Designing a minibinder against the endoribonuclease YbeY

The target is YbeY from Nitrosomonadales, possibly a single domain of it: MIRVHIQDVINKKNALTGPVCKKIFSSVWKKDAEITVRITAASESQELNHHYRNQNKPTNILSFNIESNKSLIGDLVLCHDIVKKEAKAQNKKIKDHYIHLVLHGFLHLMGHDHINEKDRLIMEKIEIKTLKLFNIQNPYISHD

The starting binder has 63 residues: MIKLKKIFEEDYPNFYLKAYLVEIDGKEYVMVIVYEKGEKEVYLSPDVPEKYREKLYKKGLEQ

Computed backbone of the complex, before any changes:
């Protein structure tokens, strides 16, 4: 069973709801999970990115794995301003960009990464196939 | 001359995915195979030399 907790710290209207995230996560995960999805401002994103990744700037999404033995427990922290800016720059609906990023972050919680080219190609194909279920275009067309 | 090694395999709710490391003359490439509803799709990393692509597609379809 997948449980999702939404924390909209900036109190902004956004596309990510508990049911939407649960549908996304259940498309790639068959086991138990408890995921907090936090939507926050650039200041908190920057502080977390600085503290945990030593990069003193906001970022679109951060993934924090708490447990991955029998149940996947973790936090996904999205920076609304960066997500909005990226969606506009890429000529995407904000909703679609949110869905892609939250899927991307969840795959990281599952243990996927893209440190090397080979792992990146695998992760991207998982994302492309999964996003198709949500009628979202391949977000990596410009990379290919 | 072409060596294949399975490096990833996962059964997702809506598709099944395998990935292979492809070694050609000391260089490494990736082949990803996706199985969905009785269909099989083969993807090769874009830098695979053209002369090997058809052979690798056929090998992927055999997996």
């Amino acid at each position: 069973m997948i449980r999702v907790h939404i924390q909209d710290v900036i109190n902004k209207k956004n596309a990510l709801t508990g049911p939407v995230c649960k549908k996304i996560f259940s498309s790639v995960w068959k086991k138990d999970a408890e995921i907090t999805v936090r939507i926050t401002a650039a200041s908190e994103s920057q502080e977390l990115n600085h503290h945990y990744r030593n990069q003193n700037k906001p970022t679109n999404i951060l993934s924090f794995n708490i447990e991955s033995n029998k149940s996947l427990i973790g936090d996904l922290v999205l920076c609304h301003d960066i997500v909005k800016k990226e969606a506009k720059a890429q000529n995407k609906k904000i909703k679609d960009h949110y869905i892609h990023l939250v899927l991307h972050g969840f795959l990281h919680l599952m243990g996927h990464d893209h440190i090397n080219e080979k792992d990146r190609l695998i992760m991207e194909k998982i994302e492309i196939k999964t996003l198709k279920l949500f009628n979202i275009q391949n977000p990596y067309i410009s990379h290919d | 001359m072409i060596k294949l090694k399975k490096i990833f395999e996962e059964d997702y709710p809506n598709f099944y995915l395998k990935a292979y490391l492809v070694e050609i003359d000391g260089k490494e490439y990736v082949m990803v195979i996706v199985y969905e509803k009785g269909e099989k799709e083969v993807y090769l990393s874009p830098d695979v030399p053209e002369k090997y692509r058809e052979k690798l597609y056929k090998k992927g379809l055999e997996q």

The site is mostly helical and spans target residues S26 to K30, M110, H112 and part of the stretch from E117 to L133. It mixes nonpolar side chains with polar and charged ones.

All structures and outcomes here come from computation, and none has been checked by experiment. Each mutant carries binder substitutions and is compared with the template, the best design so far. The first template is the starting binder, which has no reliable modelled position on the target.

What does E41F do in the binder's fourth strand?

Prediction: Computed binding goes down. A negative charge gives way to an aromatic ring, but neither version is placed securely enough for contacts to explain the loss.

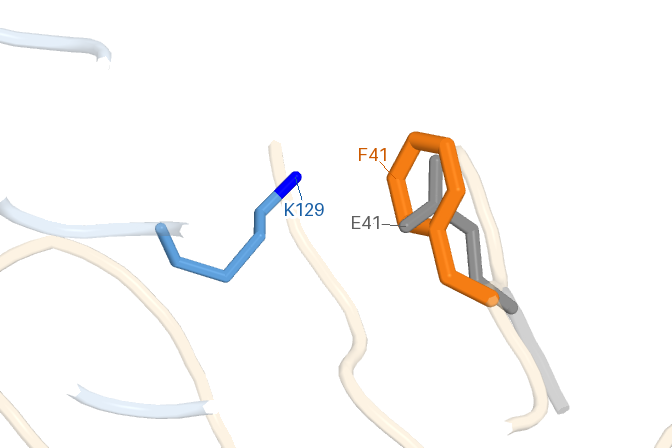
E41F is shown with the old side chain in gray, the new one in orange and target K129 in blue. Throughout, dashed lines are the polar contacts of just the one model drawn; the text goes by what most predictions agree on, which may be fewer bonds.

How does V22A, in the second strand, fare?

Prediction: The modelled interaction stays about the same. Alanine shortens a nonpolar side chain, and the binder's position remains uncertain. The template keeps valine.

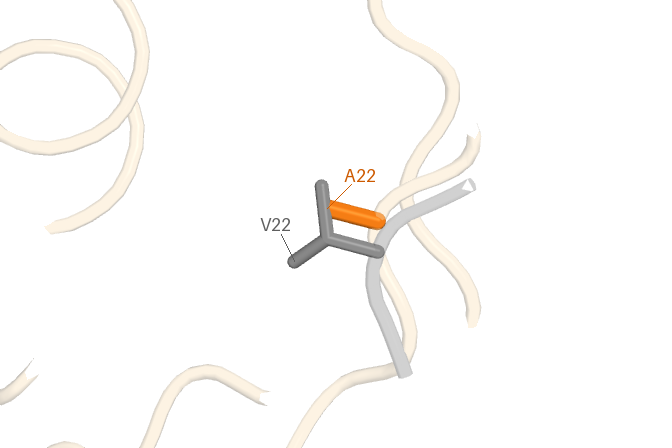
V22A is shown with no target residue close enough to draw.

What follows from L17M, also in the second strand?

Prediction: Computed binding hardly moves. Branched leucine and flexible methionine are similar in size and both nonpolar, and neither gives a settled complex.

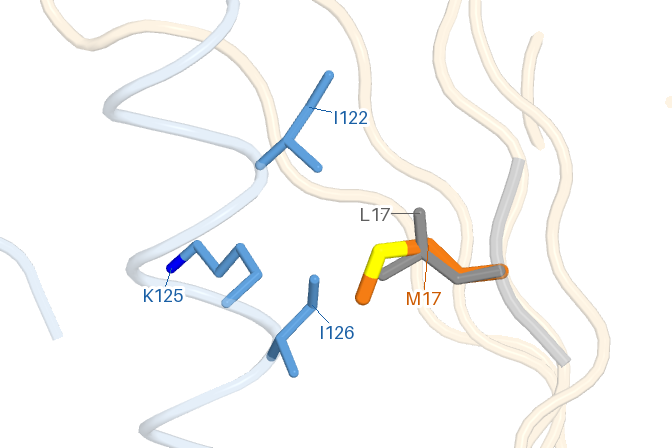
L17M is shown with target I122, K125 and I126.

What happens with V32N in the third strand?

Prediction: The modelled interaction gets weaker. There are no dependable contacts to compare, though asparagine is polar and generally suits strands less well than valine, which may contribute.

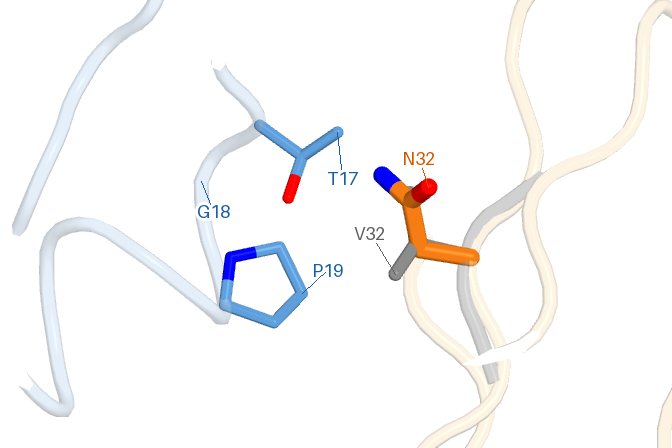
V32N is shown with target T17, G18 and P19, the old binder overlaid on the new pose.

What is the effect of A19W+V34Y+Y43Q, across the second, third and fourth strands?

Prediction: This mutant lowers computed binding. Two small side chains become bulky aromatics, while a tyrosine becomes a polar amide. The binder still lacks a clear position, and no single substitution can be blamed.

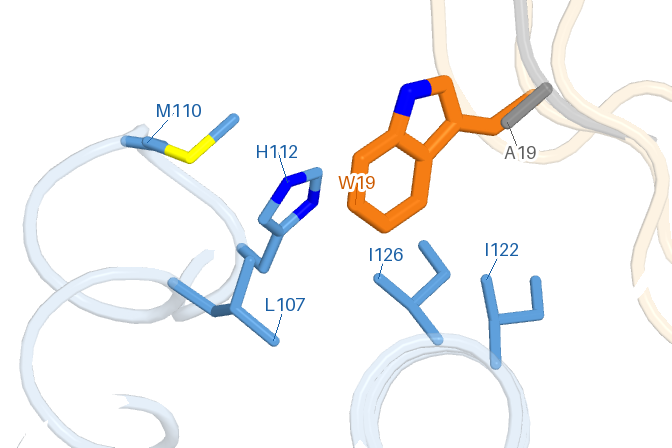
A19W is shown with target L107, M110, H112, I122 and I126, the old binder overlaid on the new pose.

How does F8S+Y12I+L21W, in the first two strands, compare?

Prediction: The modelled interaction weakens. The first strand loses two aromatic rings and the second gains one. With the placement unresolved, contacts cannot say which change matters.

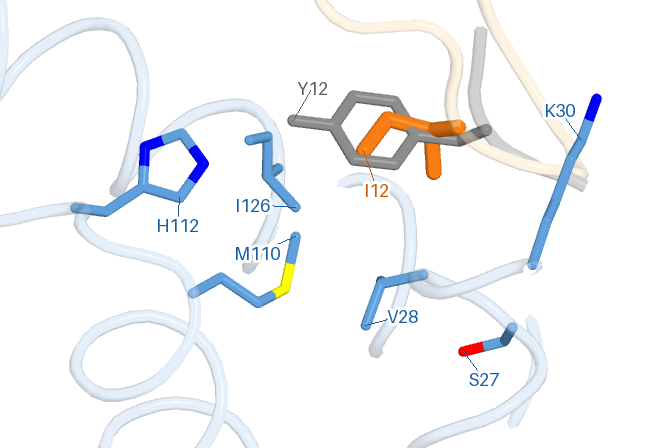
Y12I is shown with target S27, V28, K30, M110, H112 and I126.

What does Y35E do in the third strand?

Prediction: Computed binding is essentially unchanged. The new glutamate makes no lasting contact with the target, which may be why exchanging a ring for a charge matters little.

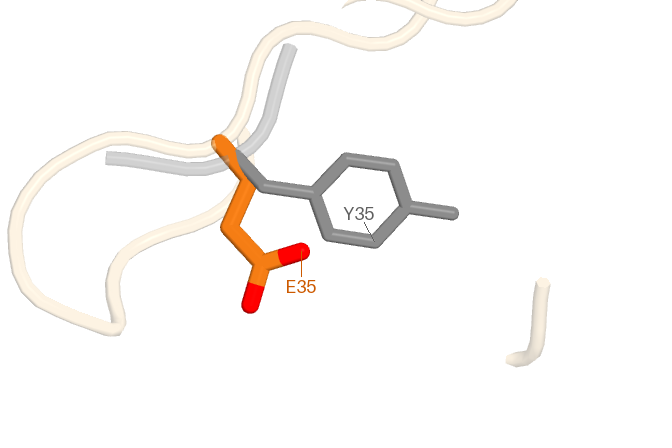
Y35E is shown with no target residue near enough to include.

What about F8S alone, in the first strand?

Prediction: Computed binding goes down. Small, polar serine removes a broad nonpolar surface. This suggests the ring is useful, although neither complex is defined well enough to show how. The starting binder remains the template.

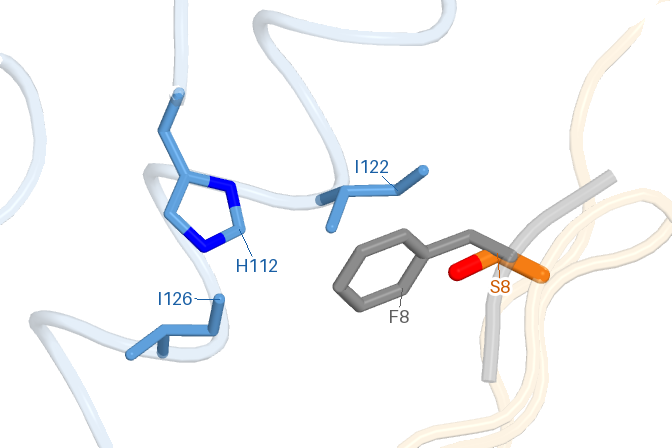
F8S is shown with target H112, I122 and I126.

What comes of Y12F+N14H+K51E, in the first strand, the following loop and the helix?

Prediction: The modelled interaction gets stronger, and this mutant becomes the template. The previously unplaced binder now takes a defined position. Its F12 rests against target V28 and I126, its H14 meets target S27 and L133, and its E51 has no consistent partner on the target. Losing the tyrosine hydroxyl plausibly suits the ring's nonpolar neighbours, but the substitutions arrive together, so none can take sole credit.

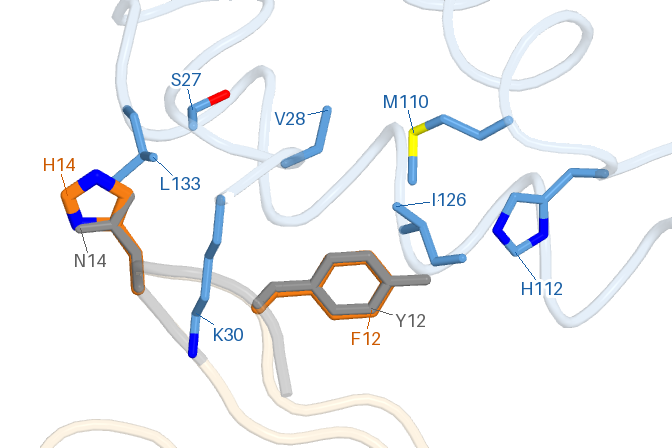
Y12F+N14H is shown with target S27, V28, K30, M110, H112, I126 and L133.

How does F12I fare in the first strand of this template?

Prediction: Computed binding falls sharply. Phenylalanine lies against target V28 and I126, whereas with isoleucine the whole binder loses its defined position. Both residues are nonpolar, so this patch seems to need the reach and flat face of the ring.

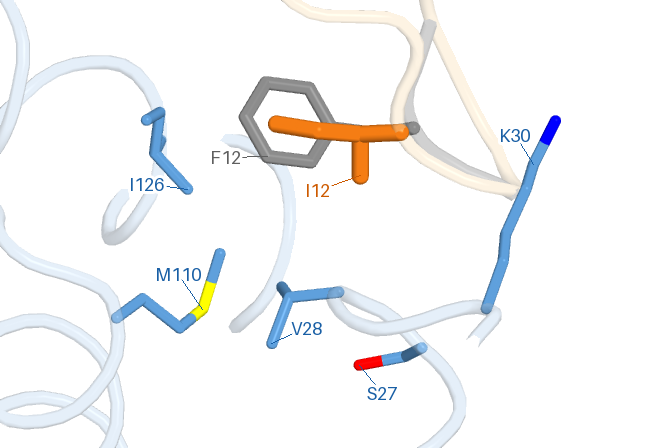
F12I is shown with target S27, V28, K30, M110 and I126.

What happens with F8R+E36P+E41T, in the first, third and fourth strands?

Prediction: The modelled interaction gets far weaker. In the template, F8 presses against target H112 and I122, while E36 and E41 form salt bridges with target K129. The mutant can no longer be placed reliably. It replaces the ring with a charge, removes both acids and puts proline in a strand, any of which could contribute.

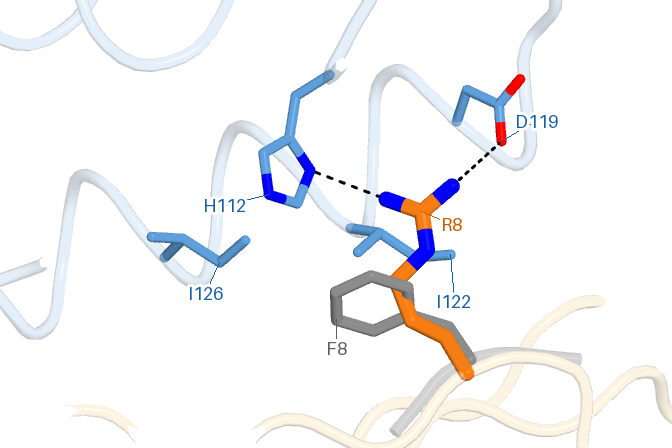
F8R is shown with target H112, D119, I122 and I126.

What does Y43E do in the fourth strand?

Prediction: Computed binding goes up, and the substitution joins the template. Tyrosine lies against target K125, whereas glutamate forms a salt bridge with it. Binder E41 also gains a salt bridge to that lysine, and binder V32 gains contact with target L121. Pairing the lysine's positive charge appears more useful than covering it with a ring.

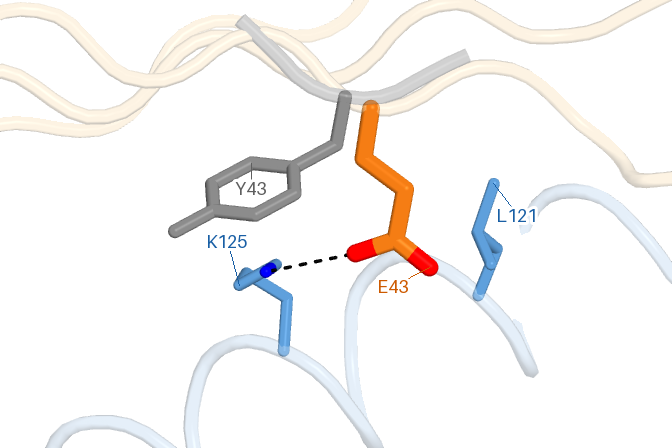
Y43E is shown with target L121 and K125.

What is the effect of P46S, in the loop after the fourth strand?

Prediction: The modelled interaction holds roughly steady. Proline only grazes target E117 and serine makes no persistent contact, so little seems to be at stake here. The template keeps proline.

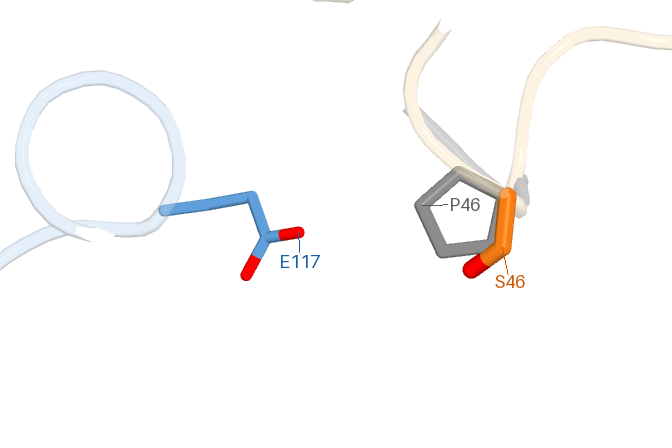
P46S is shown with target E117.

How does I7V+F15W+V32M, across the first three strands, compare?

Prediction: Computed binding stays about level, and the template is unchanged. Each position keeps its target partners: K118 for residue 7, I126 and K129 for residue 15, and L121, I122 and K125 for residue 32. Binder F8 gains target I126, but binder H14 loses target S27, and binder V34 and E41 lose target K125. These broadly similar side chains may each be tolerated, or their effects may cancel.

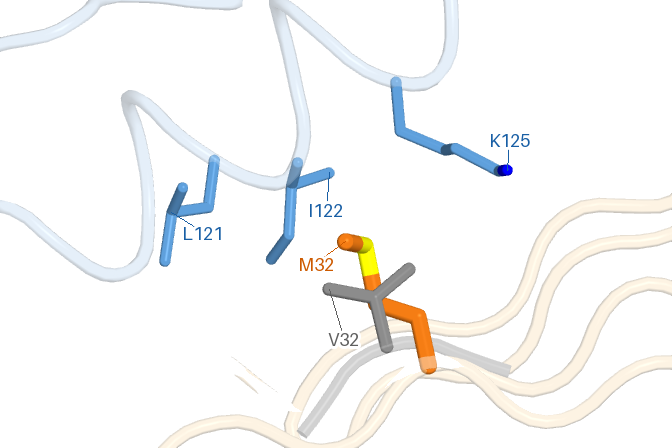
V32M is shown with target L121, I122 and K125.

What follows from V32I in the third strand?

Prediction: The modelled interaction strengthens, and isoleucine is carried forward. Like valine, it sits against target L121, I122 and K125, and binder F8 now also reaches target I126. Isoleucine adds a carbon while keeping the branching near the backbone that suits strands, which methionine and asparagine lack. It may therefore fill the space more snugly.

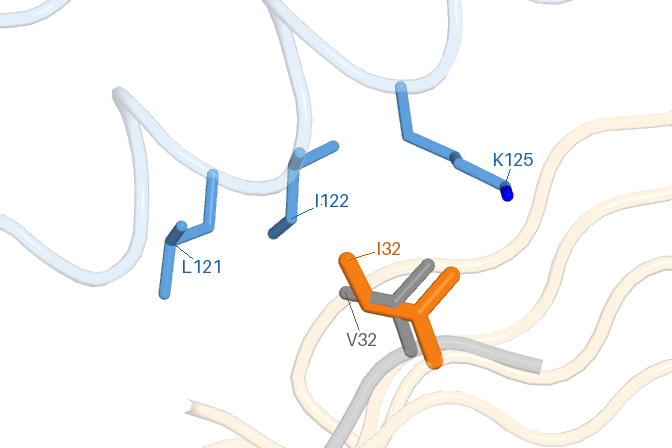
V32I is shown with target L121, I122 and K125.

What comes of F15V+L21G+E41L, in the second and fourth strands?

Prediction: Computed binding drops steeply, so the template stands. Valine at 15 keeps target K129 but loses I126, and leucine at 41 gives up the salt bridges to target K125 and K129. Residue 21 only brushes target K118 either way, though glycine may loosen the strand.

Elsewhere, binder D11 loses its salt bridge to target K30, and binder P13 and V34 lose target V28 and K129, respectively. Binder H14 gains contact with target K129 and T130, including a hydrogen bond to the latter, apparently without making up the loss. The share of each substitution is unknown.

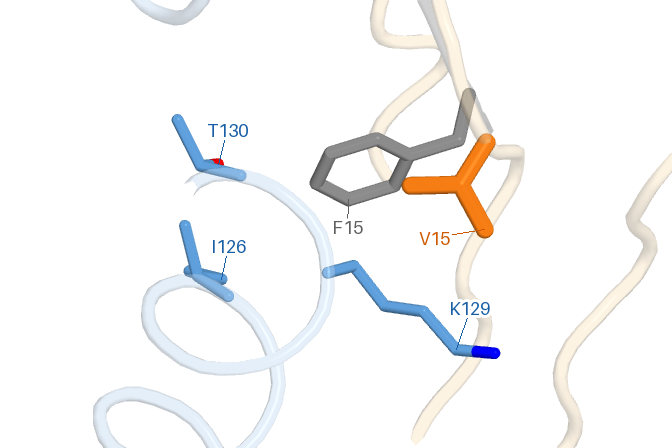
F15V is shown with target I126, K129 and T130.

The best design carries Y12F+N14H+V32I+Y43E+K51E, with a confidently modelled interface and far stronger predicted binding than the start: MIKLKKIFEEDFPHFYLKAYLVEIDGKEYVMIIVYEKGEKEVELSPDVPEEYREKLYKKGLEQ

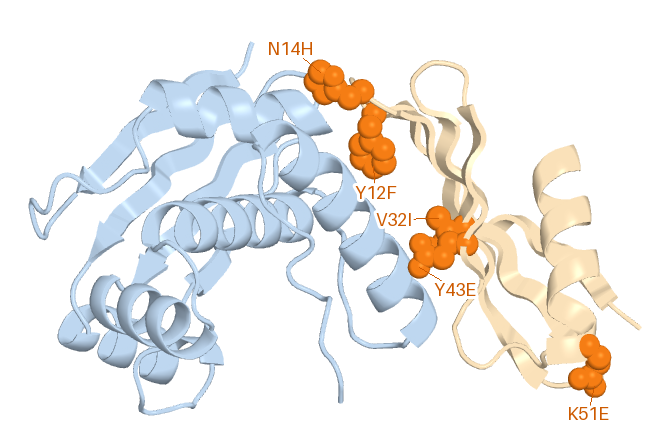
The final complex is shown with the target in pale blue, the binder in pale orange and the side chains that differ from the start as orange spheres.

Against this target, the predictions favor a sheet that lays nonpolar side chains over the helical site. Binder F8, F12 and F15 gather around target I126, with F8 also meeting target H112 and I122, and F12 meeting target V28. The evidence for phenylalanine is clearest at position 12. Binder position 32, facing target L121, I122 and K125, does best with isoleucine among the residues tried.

Around this core, the predictions favor acids opposite the target's lysines: binder E41 and E43 at target K125, binder E36 and E41 at target K129, and binder D11 at target K30. Binder H14 covers target S27 and L133, although its own contribution, like those of D11, F15 and E36, is not isolated.

The changes to avoid are shrinking the rings at binder positions 8 and 12, putting a polar residue such as asparagine at 32, and replacing the acid at 41 with a nonpolar side chain.